Interviewer: The binder covers a patch of helix, strand and loop on its target, a DUF899 domain-containing protein.

The target sequence is: MASAAPLKDARQLAEHAKTPFPGASPEYEAARRALLAEEIELRRHSTRVVAQRRALPPGPVIEKAYKFKDEHGFDAELIDLFGDKDTLVAYFWMYGPQRQRPCPMCTNLIGALNGNARDIRQRVAFKVLGRSPVGRQYEFANERGWRDIQFVQTVGDDYARDLGLLNPDGSENPALTVFRKDGDKVRLFWASQMTKDMADPGQDPRDSPDLAPLWSVLDLTPEGRGENWYPKLQY

The starting minibinder, 73 residues long, is: MSEEEKEEKKEILEELQEILQELAKELKKVEKELREIRKSGGGDEEEEEYLQIRSYVLFRSIQIVHAMIYKLQ

Predicted starting complex, target first:
Amino acid sequence: MASAAPLKDARQLAEHAKTPFPGASPEYEAARRALLAEEIELRRHSTRVVAQRRALPPGPVIEKAYKFKDEHGFDAELIDLFGDKDTLVAYFWMYGPQRQRPCPMCTNLIGALNGNARDIRQRVAFKVLGRSPVGRQYEFANERGWRDIQFVQTVGDDYARDLGLLNPDGSENPALTVFRKDGDKVRLFWASQMTKDMADPGQDPRDSPDLAPLWSVLDLTPEGRGENWYPKLQY
Amino acid sequence: MSEEEKEEKKEILEELQEILQELAKELKKVEKELREIRKSGGGDEEEEEYLQIRSYVLFRSIQIVHAMIYKLQ
């Protein structure tokens, strides 16, 4: 990466920013500019985290031959899920045999990713993994109108157990896992296995590492996320 | 369900599974052809567009057949 020129001071940028709302009070404008400086710093912090993730050293080689049914229903191993890409983004969702219905939070995330799935697959392989047969997963997808998600069944419990996605009581934890192909080897690149129990205590757990825009949109509003509100499968 | 209805259901499921396998096999073939055209710089735009549409239709068909098999089991 080329060396970047120093960034300008965020408070100076915010001080000189045009306001879009004629007639705003001086108090509103001052507060909004202070917020804009913070918004600039937040984006800069996010950029640093992205750079740090990309700079991770090589992860461990995945030696165990985990078994899957691929999105077409054929037997597959982890390396087969990459197709012609060098990177696989795998989202494991809570829709295993013990559940009658999928987790609503997982469902919200997959729905958002369905809208972007074609674009994502131009750059990387992208699969949604579950412990249920692929037909069960597609049956739910039809209910939601999801047409662009490639569902995969984890066969047996070794994948979920070894990655901490299956608890002893049979309940599941969602995870976003990124694998990298290195010749004929597969390496873990990055994973987030965060659950409600692994969230930052004292912080709202409903948005980390959630990629769905739901919480971001609600965070723009004076109502916010609401106390104890969660999306439902049906309204 | 009578024994006759169970046997008819089994035959339908077997036919659906065969259809699924043919669709998935064809989709893999189409995906391979599409990758080859893209490696050569997309020399035939009409053929690439045909393969894109065909791959999408095949994937949609696979999703539907998978769901039918699951509901009938």
């Amino acid at each position: 990466m080329a060396s970047a020129a120093p960034l300008k001071d965020a408070r100076q940028l915010a001080e000189h920013a045009k306001t879009p709302f004629p007639g705003a009070s001086p108090e509103y404008e001052a507060a909004r500019r202070a917020l804009l400086a913070e918004e600039i710093e937040l984006r800069r912090h996010s950029t640093r985290v992205v750079a740090q993730r990309r700079a991770l050293p090589p992860g461990p080689v995945i030696e165990k031959a985990y078994k899957f049914k691929d999105e077409h229903g054929f037997d597959a191993e982890l390396i087969d899920l990459f197709g012609d890409k060098d990177t696989l983004v795998a989202y494991f969702w809570m829709y295993g045999p013990q559940r009658q219905r999928p987790c609503p939070m997982c469902t919200n995330l997959i729905g958002a990713l369905n809208g972007n799935a074609r674009d994502i697959r131009q750059r990387v392989a992208f699969k949604v993994l579950g412990r249920s047969p692929v037909g069960r997963q597609y049956e739910f997808a039809n209910e939601r109108g999801w047409r662009d998600i490639q569902f995969v069944q984890t066969v047996g419990d070794d994948y979920a157990r070894d990655l901490g996605l299956l608890n002893p009581d049979g309940s599941e934890n969602p995870a976003l896992t990124v694998f990298r192909k290195d010749g004929d080897k597969v390496r873990l690149f990055w994973a987030s296995q965060m659950t409600k129990d692994m969230a930052d205590p004292g912080q709202d757990p409903r948005d980390s590492p959630d990629l769905a825009p739901l919480w971001s949109v609600l965070d723009l509003t004076p109502e916010g996320r609401g106390e104890n509100w969660y999306p439902k499968l049906q309204y | 369900m009578s024994e006759e209805e169970k046997e008819e259901k089994k035959e339908i499921l077997e036919e659906l599974q065969e259809i699924l396998q043919e669709l998935a096999k064809e989709l893999k073939k189409v995906e391979k052809e599409l990758r080859e055209i893209r490696k050569s710089g997309g020399g035939d735009e009409e053929e690439e567009e045909y393969l894109q549409i065909r791959s999408y239709v095949l994937f949609r068909s696979i999703q539907i057949v998978h769901a039918m098999i699951y509901k009938l089991q």

How do they meet?

Designer: All structures and binding effects here are computed, not measured. The binder's first helix lies against target His72 and Phe74, while its second follows the target helix around Tyr138 and reaches the loop bearing Arg147.

Interviewer: Do F59D and Q63D make it a weaker binder?

Designer: Yes, it is predicted to be weaker, so the starting design stays. Binder Phe59 rests on target Gln150, while binder Gln63 touches target Tyr138 and hydrogen-bonds to the Arg147 backbone. Short, charged aspartates probably replace these poorly, but the variant cannot be placed reliably on the target.

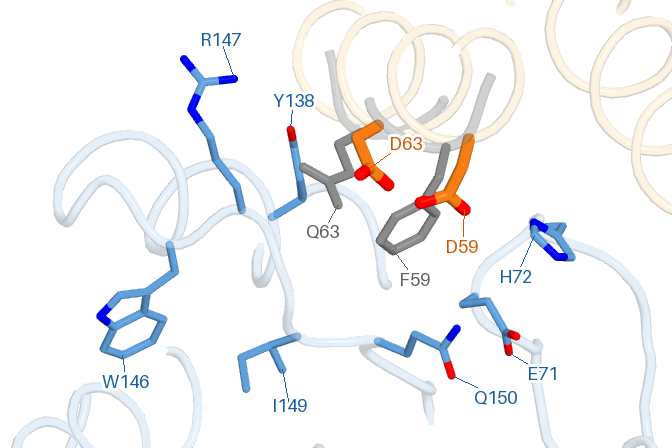
F59D and Q63D near target Tyr138, Arg147 and Gln150, with old side chains gray, new ones orange and target residues blue. Only one of the repeated predictions is pictured each time, with dashes for its possible hydrogen bonds; only those that persist from model to model count as bonds in the text.

Interviewer: What do E31Q and A67G do to the strength of the complex?

Designer: They are predicted to weaken it, and both are dropped. Binder Glu31 grazes target His72, and binder Ala67 sits against target Glu139. The variant's placement is uncertain, though glycine might loosen the second helix.

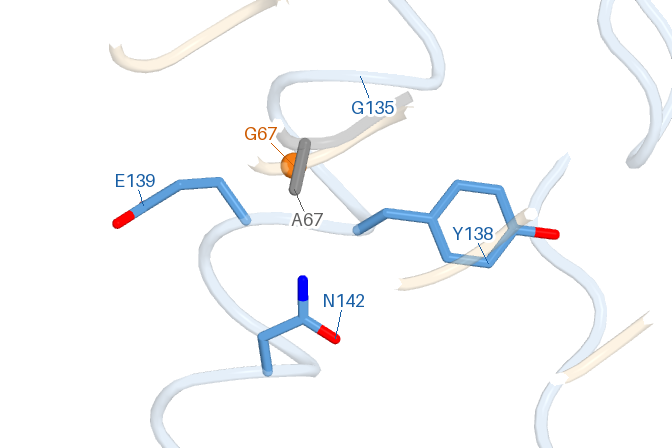
A67G near target Tyr138 and Glu139.

Interviewer: Do A24V and A67V strengthen binding?

Designer: Yes, predicted binding improves, making this the best design so far. Binder Val24 reaches target His72 as well as Phe74, and binder Val67 reaches target Tyr138 as well as Glu139. The added bulk may fill space that alanine leaves empty, outweighing losses elsewhere, including binder Gln63's hydrogen bond.

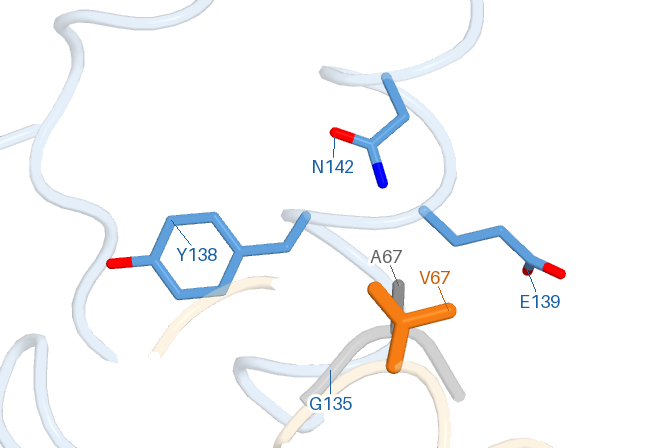
A67V near target Tyr138 and Glu139.

Interviewer: If K28L and H66L were the only differences, would binding remain the same?

Designer: No, it is predicted to increase greatly, and both are kept. Binder Lys28 has no stable contact by now, and its replacement only brushes target His72. Binder Leu66 gives up histidine's hydrogen bond to the target His72 backbone, but still packs against His72 and Val134 and adds Tyr138. Binder Tyr70 also gains target Pro133. A nonpolar side chain seems to suit position 66, though the substitutions share the credit.

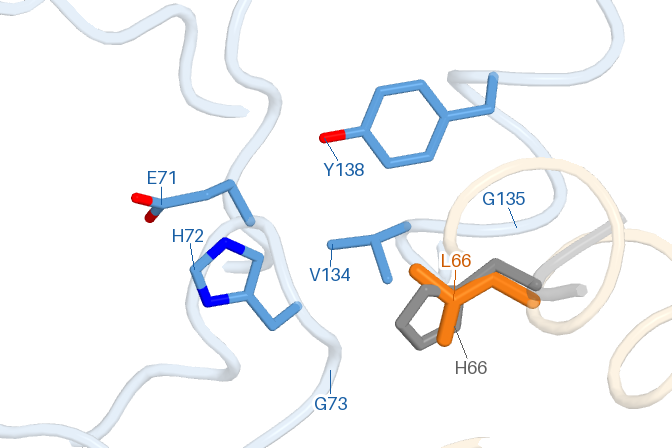
H66L among target His72, Val134 and Tyr138.

Interviewer: Does the variant with Q21L and I62S retain less affinity?

Designer: No, its expected affinity is about the same, and it is not adopted. Binder position 21 draws back from target Phe74, and binder positions 62 and 27 lose target His72. The contacts don't explain why this costs so little.

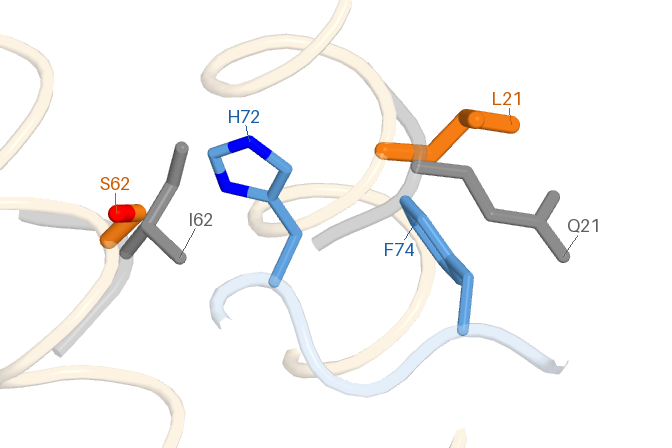
Q21L and I62S near target His72 and Phe74.

Interviewer: Would the I64Q variant be a stronger or a weaker candidate?

Designer: Stronger, the prediction suggests, and it becomes the best design so far. Binder Ile64 has no lasting partner on the target, whereas glutamine's amide hydrogen-bonds to target Asn142. With nothing else substituted, that bond is the likely reason.

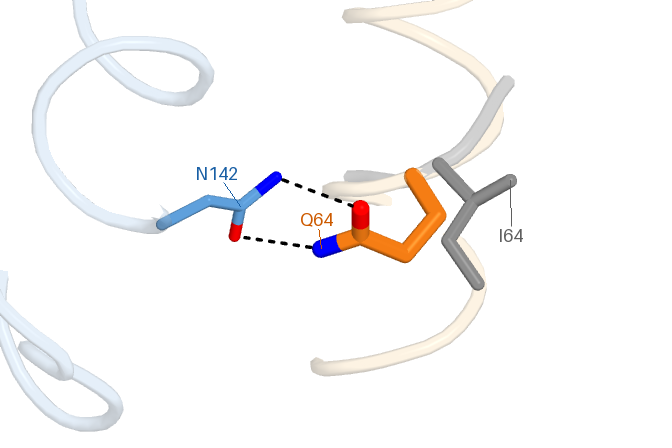
I64Q beside target Asn142.

Interviewer: Do R60G and K71R make this a weaker binder?

Designer: No, a stronger one as modelled, and both carry forward. Removing binder Arg60 takes a positive charge away from target Arg147. Binder Arg71 forms a salt bridge with target Glu139, which lysine only skims, and binder Phe59 gains target Tyr138 and Ile149. Less repulsion and more attraction could both contribute.

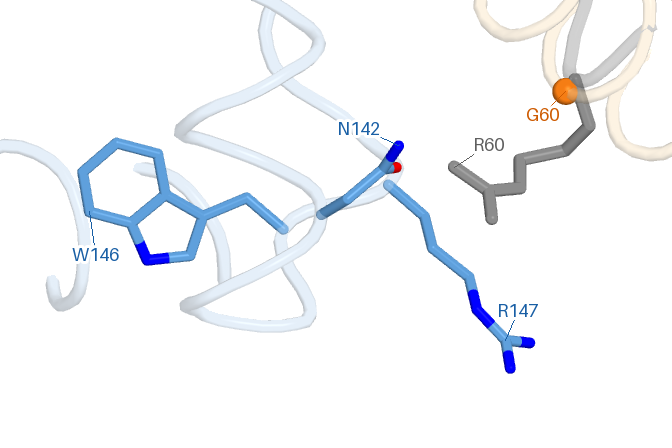
R60G near target Trp146 and Arg147.

Interviewer: What do L58A and Q63R do to the complex?

Designer: They weaken it in the prediction, so neither stays. Binder Arg63 trades glutamine's hydrogen bond to the target Arg147 backbone for bonds to Asn142 and the Trp146 backbone, while binder Phe59 loses target Ile149. Binder position 58 has no steady hold on the target either way, but its leucine may support the binder's fold.

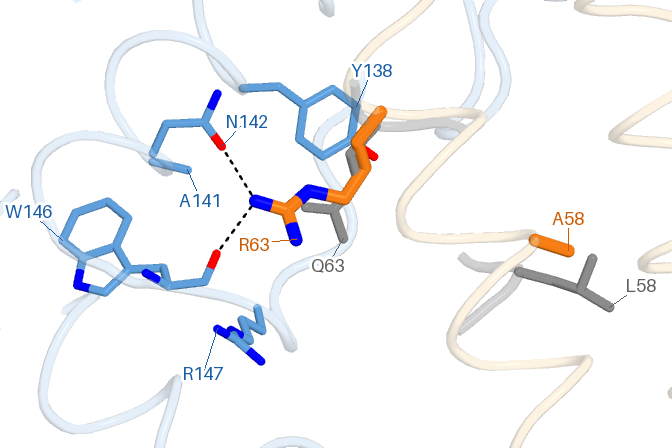
Q63R and L58A, with target Asn142, Trp146 and Arg147.

Interviewer: Does Q63R strengthen binding when paired with L27K?

Designer: No, computed binding stays about the same, and the pair is set aside. Binder Lys27 hydrogen-bonds to target His72, where leucine packs. Binder Arg63 again bonds to target Asn142 and Trp146, this time keeping the Arg147 bond, and binder Phe59 again loses target Ile149. Extra hydrogen bonds may merely repay the cost of taking charged groups out of water.

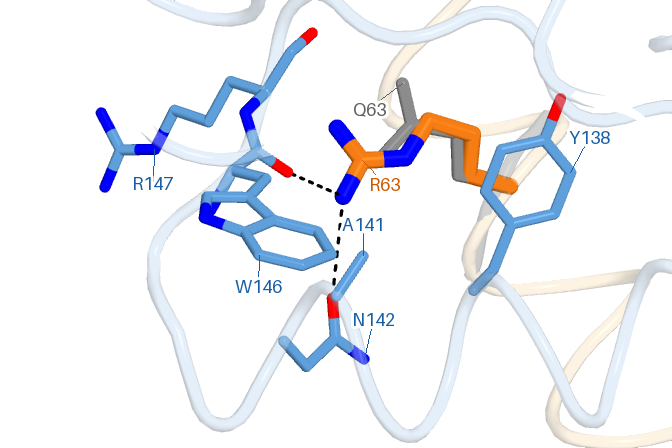
Q63R near target Tyr138, Asn142, Trp146 and Arg147.

Interviewer: If E15I and L27K were the only differences, would binding remain the same?

Designer: Yes, roughly, according to the prediction, so neither is kept. Binder position 15 engages the target in neither form. Binder Lys27 again swaps packing for a hydrogen bond at target His72, and binder Tyr56 picks up target Arg147 without evident benefit.

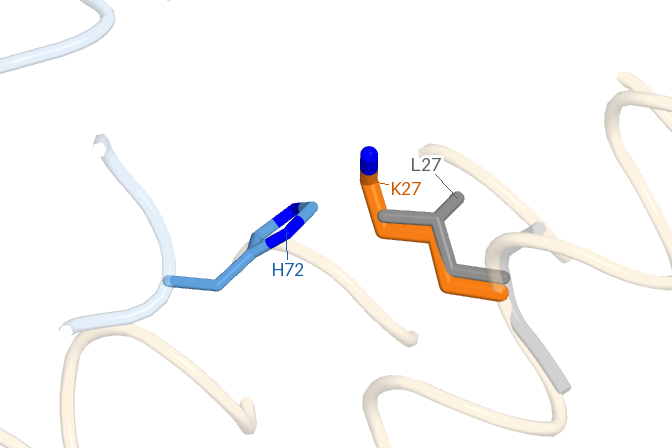
L27K beside target His72.

Interviewer: Does the variant with V24L and F59W retain less affinity?

Designer: Yes, its predicted affinity is lower, and it is discarded. Binder Leu24 touches the same target residues as valine, while binder Trp59 loses target Ile149. Binder Tyr56 shifts from target Arg118 to Arg147 and Asp148. One or both larger side chains may fit less snugly.

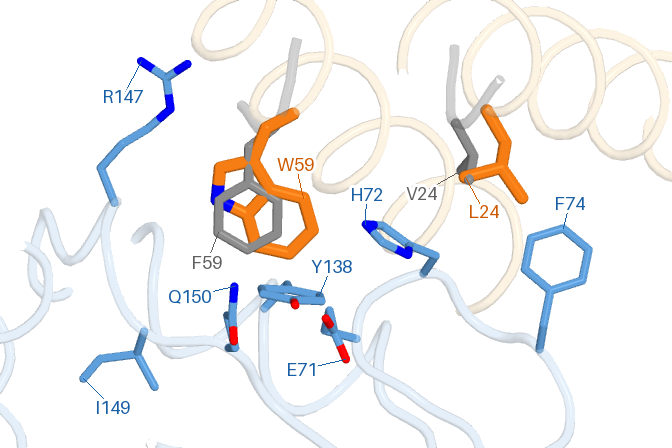
F59W and V24L near target His72, Phe74, Tyr138 and Ile149.

Interviewer: Would L27I give a stronger or a weaker candidate?

Designer: Neither, as it looks equivalent in the model, so leucine stays. Isoleucine, branched nearer the backbone, only grazes target His72, while binder Tyr56 gains target Arg147.

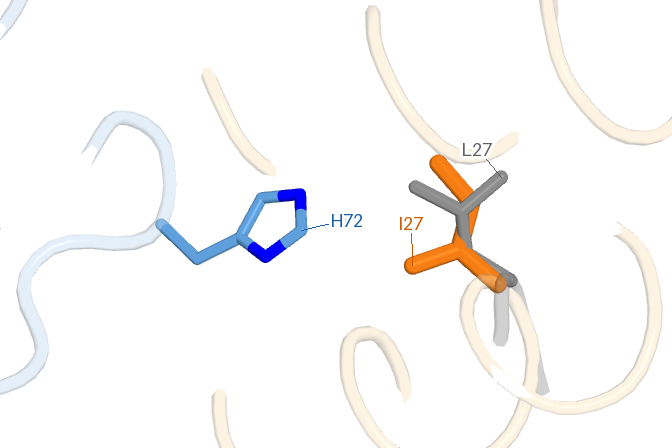
L27I beside target His72.

Interviewer: Does L27K alone make a weaker binder?

Designer: No, predicted binding is essentially unchanged, and leucine again stays. The hydrogen bond to target His72 returns, as does binder Tyr56's contact with target Arg147. Position 27 seems tolerant. That suggests Q63R is also near neutral alongside L27K, and casts some suspicion on L58A in the other pairing.

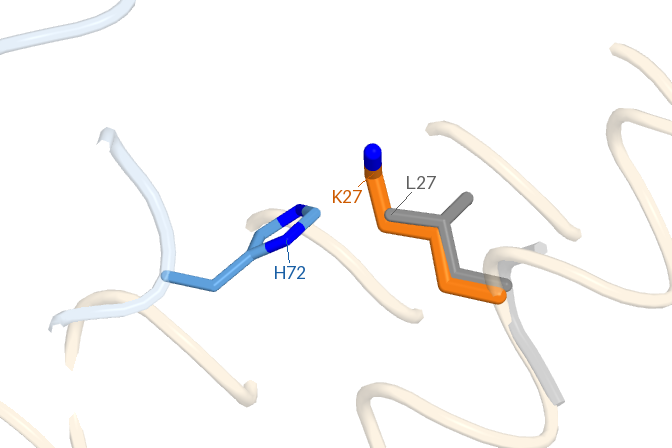
L27K next to target His72.

Interviewer: What do I62M and V67I do to the strength of the complex?

Designer: They are expected to weaken it, and are not carried forward. Binder Met62 keeps target His72, binder Ile67 adds target Asn142, and binder Arg35 gains a salt bridge to target Asp84. However, binder Phe59 loses target Ile149, and binder Gln63 loses its hydrogen bond. The new shapes may nudge the second helix out of place.

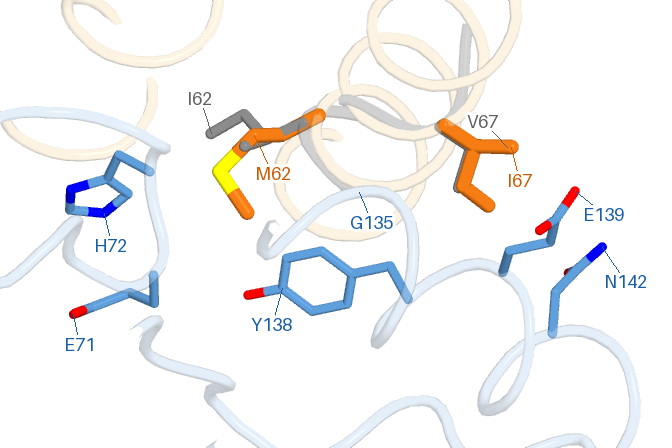
V67I and I62M near target His72, Tyr138, Glu139 and Asn142.

Interviewer: Do L20Y and R35K strengthen binding?

Designer: No, modelled binding gets weaker, and the best design so far stands. Binder Tyr20 exchanges leucine's packing on target Phe74 for a hydrogen bond to the His72 backbone, and binder position 35 loses its faint touch on target Asp84. Binder Val24, Phe59 and Leu66 all shed some packing, which binder Tyr56's new contacts with target Arg147 and Asp148 apparently cannot offset.

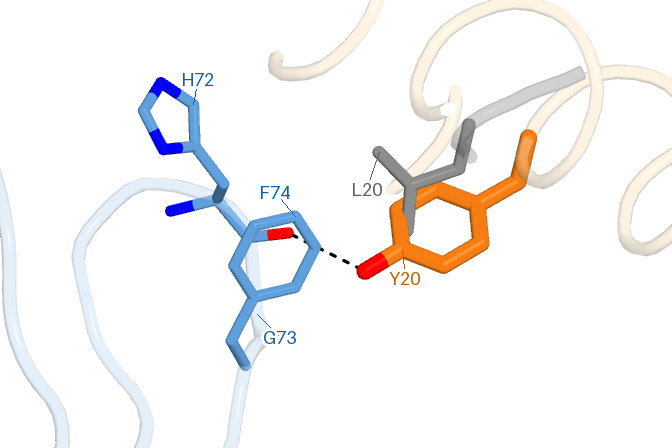
L20Y near target His72 and Phe74.

Interviewer: If Y56R and Y70A were the only differences, would binding remain the same?

Designer: No, it is predicted to fall sharply, so both tyrosines stay. Binder Tyr70 spreads over target Pro133, Gly135, Arg136 and Glu139, whereas alanine reaches only Gly135. Binder Arg56 forms a salt bridge with target Asp148 but brings positive charge close to Arg118, and binder Phe59 loses target Ile149. Lost packing and repulsion are both plausible causes.

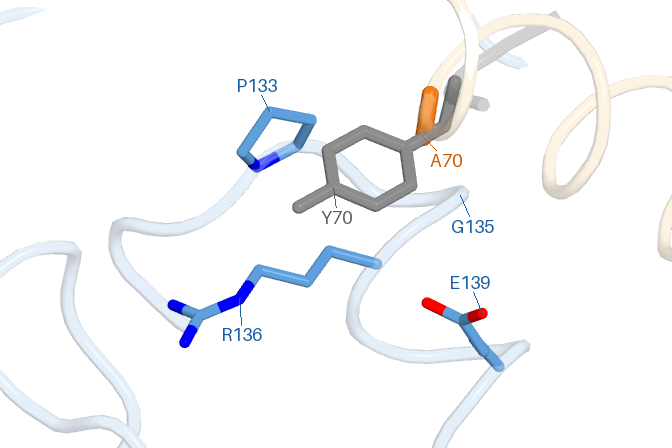
Y70A near target Pro133, Gly135, Arg136 and Glu139.

Interviewer: Which design is best overall?

Designer: The one carrying A24V, K28L, R60G, I64Q, H66L, A67V and K71R. It has a confidently modelled interface and is predicted to bind far better than the start.

Its sequence is: MSEEEKEEKKEILEELQEILQELVKELLKVEKELREIRKSGGGDEEEEEYLQIRSYVLFGSIQQVLVMIYRLQ

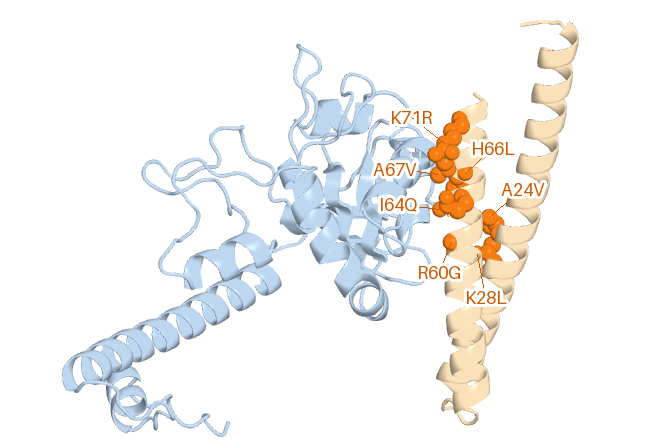
The whole final complex, with the target pale blue, the binder pale orange and side chains that differ from the start as orange spheres.

Interviewer: What does this target want from a binder?

Designer: The predictions favor moderately sized nonpolar side chains: binder Leu20 and Val24 on target Phe74, and binder Leu66 and Val67 around target Tyr138. They favor aromatic rings too, with binder Phe59 reaching target Ile149, binder Tyr70 over target Pro133 and Arg136, and binder Tyr56 against target Arg118. The preferred polar partners are binder Gln64 for target Asn142 and binder Arg71 for target Glu139, with binder Gln63 bonding to the target Arg147 backbone.

On the binder, they argue against aspartates at 59 and 63, positive charge at 56 or 60 beside the target's arginines, a small residue at 70, and further bulk at 20, 24, 59 or 67. Apart from Gln64, these preferences come from paired substitutions, so each position's share remains an inference.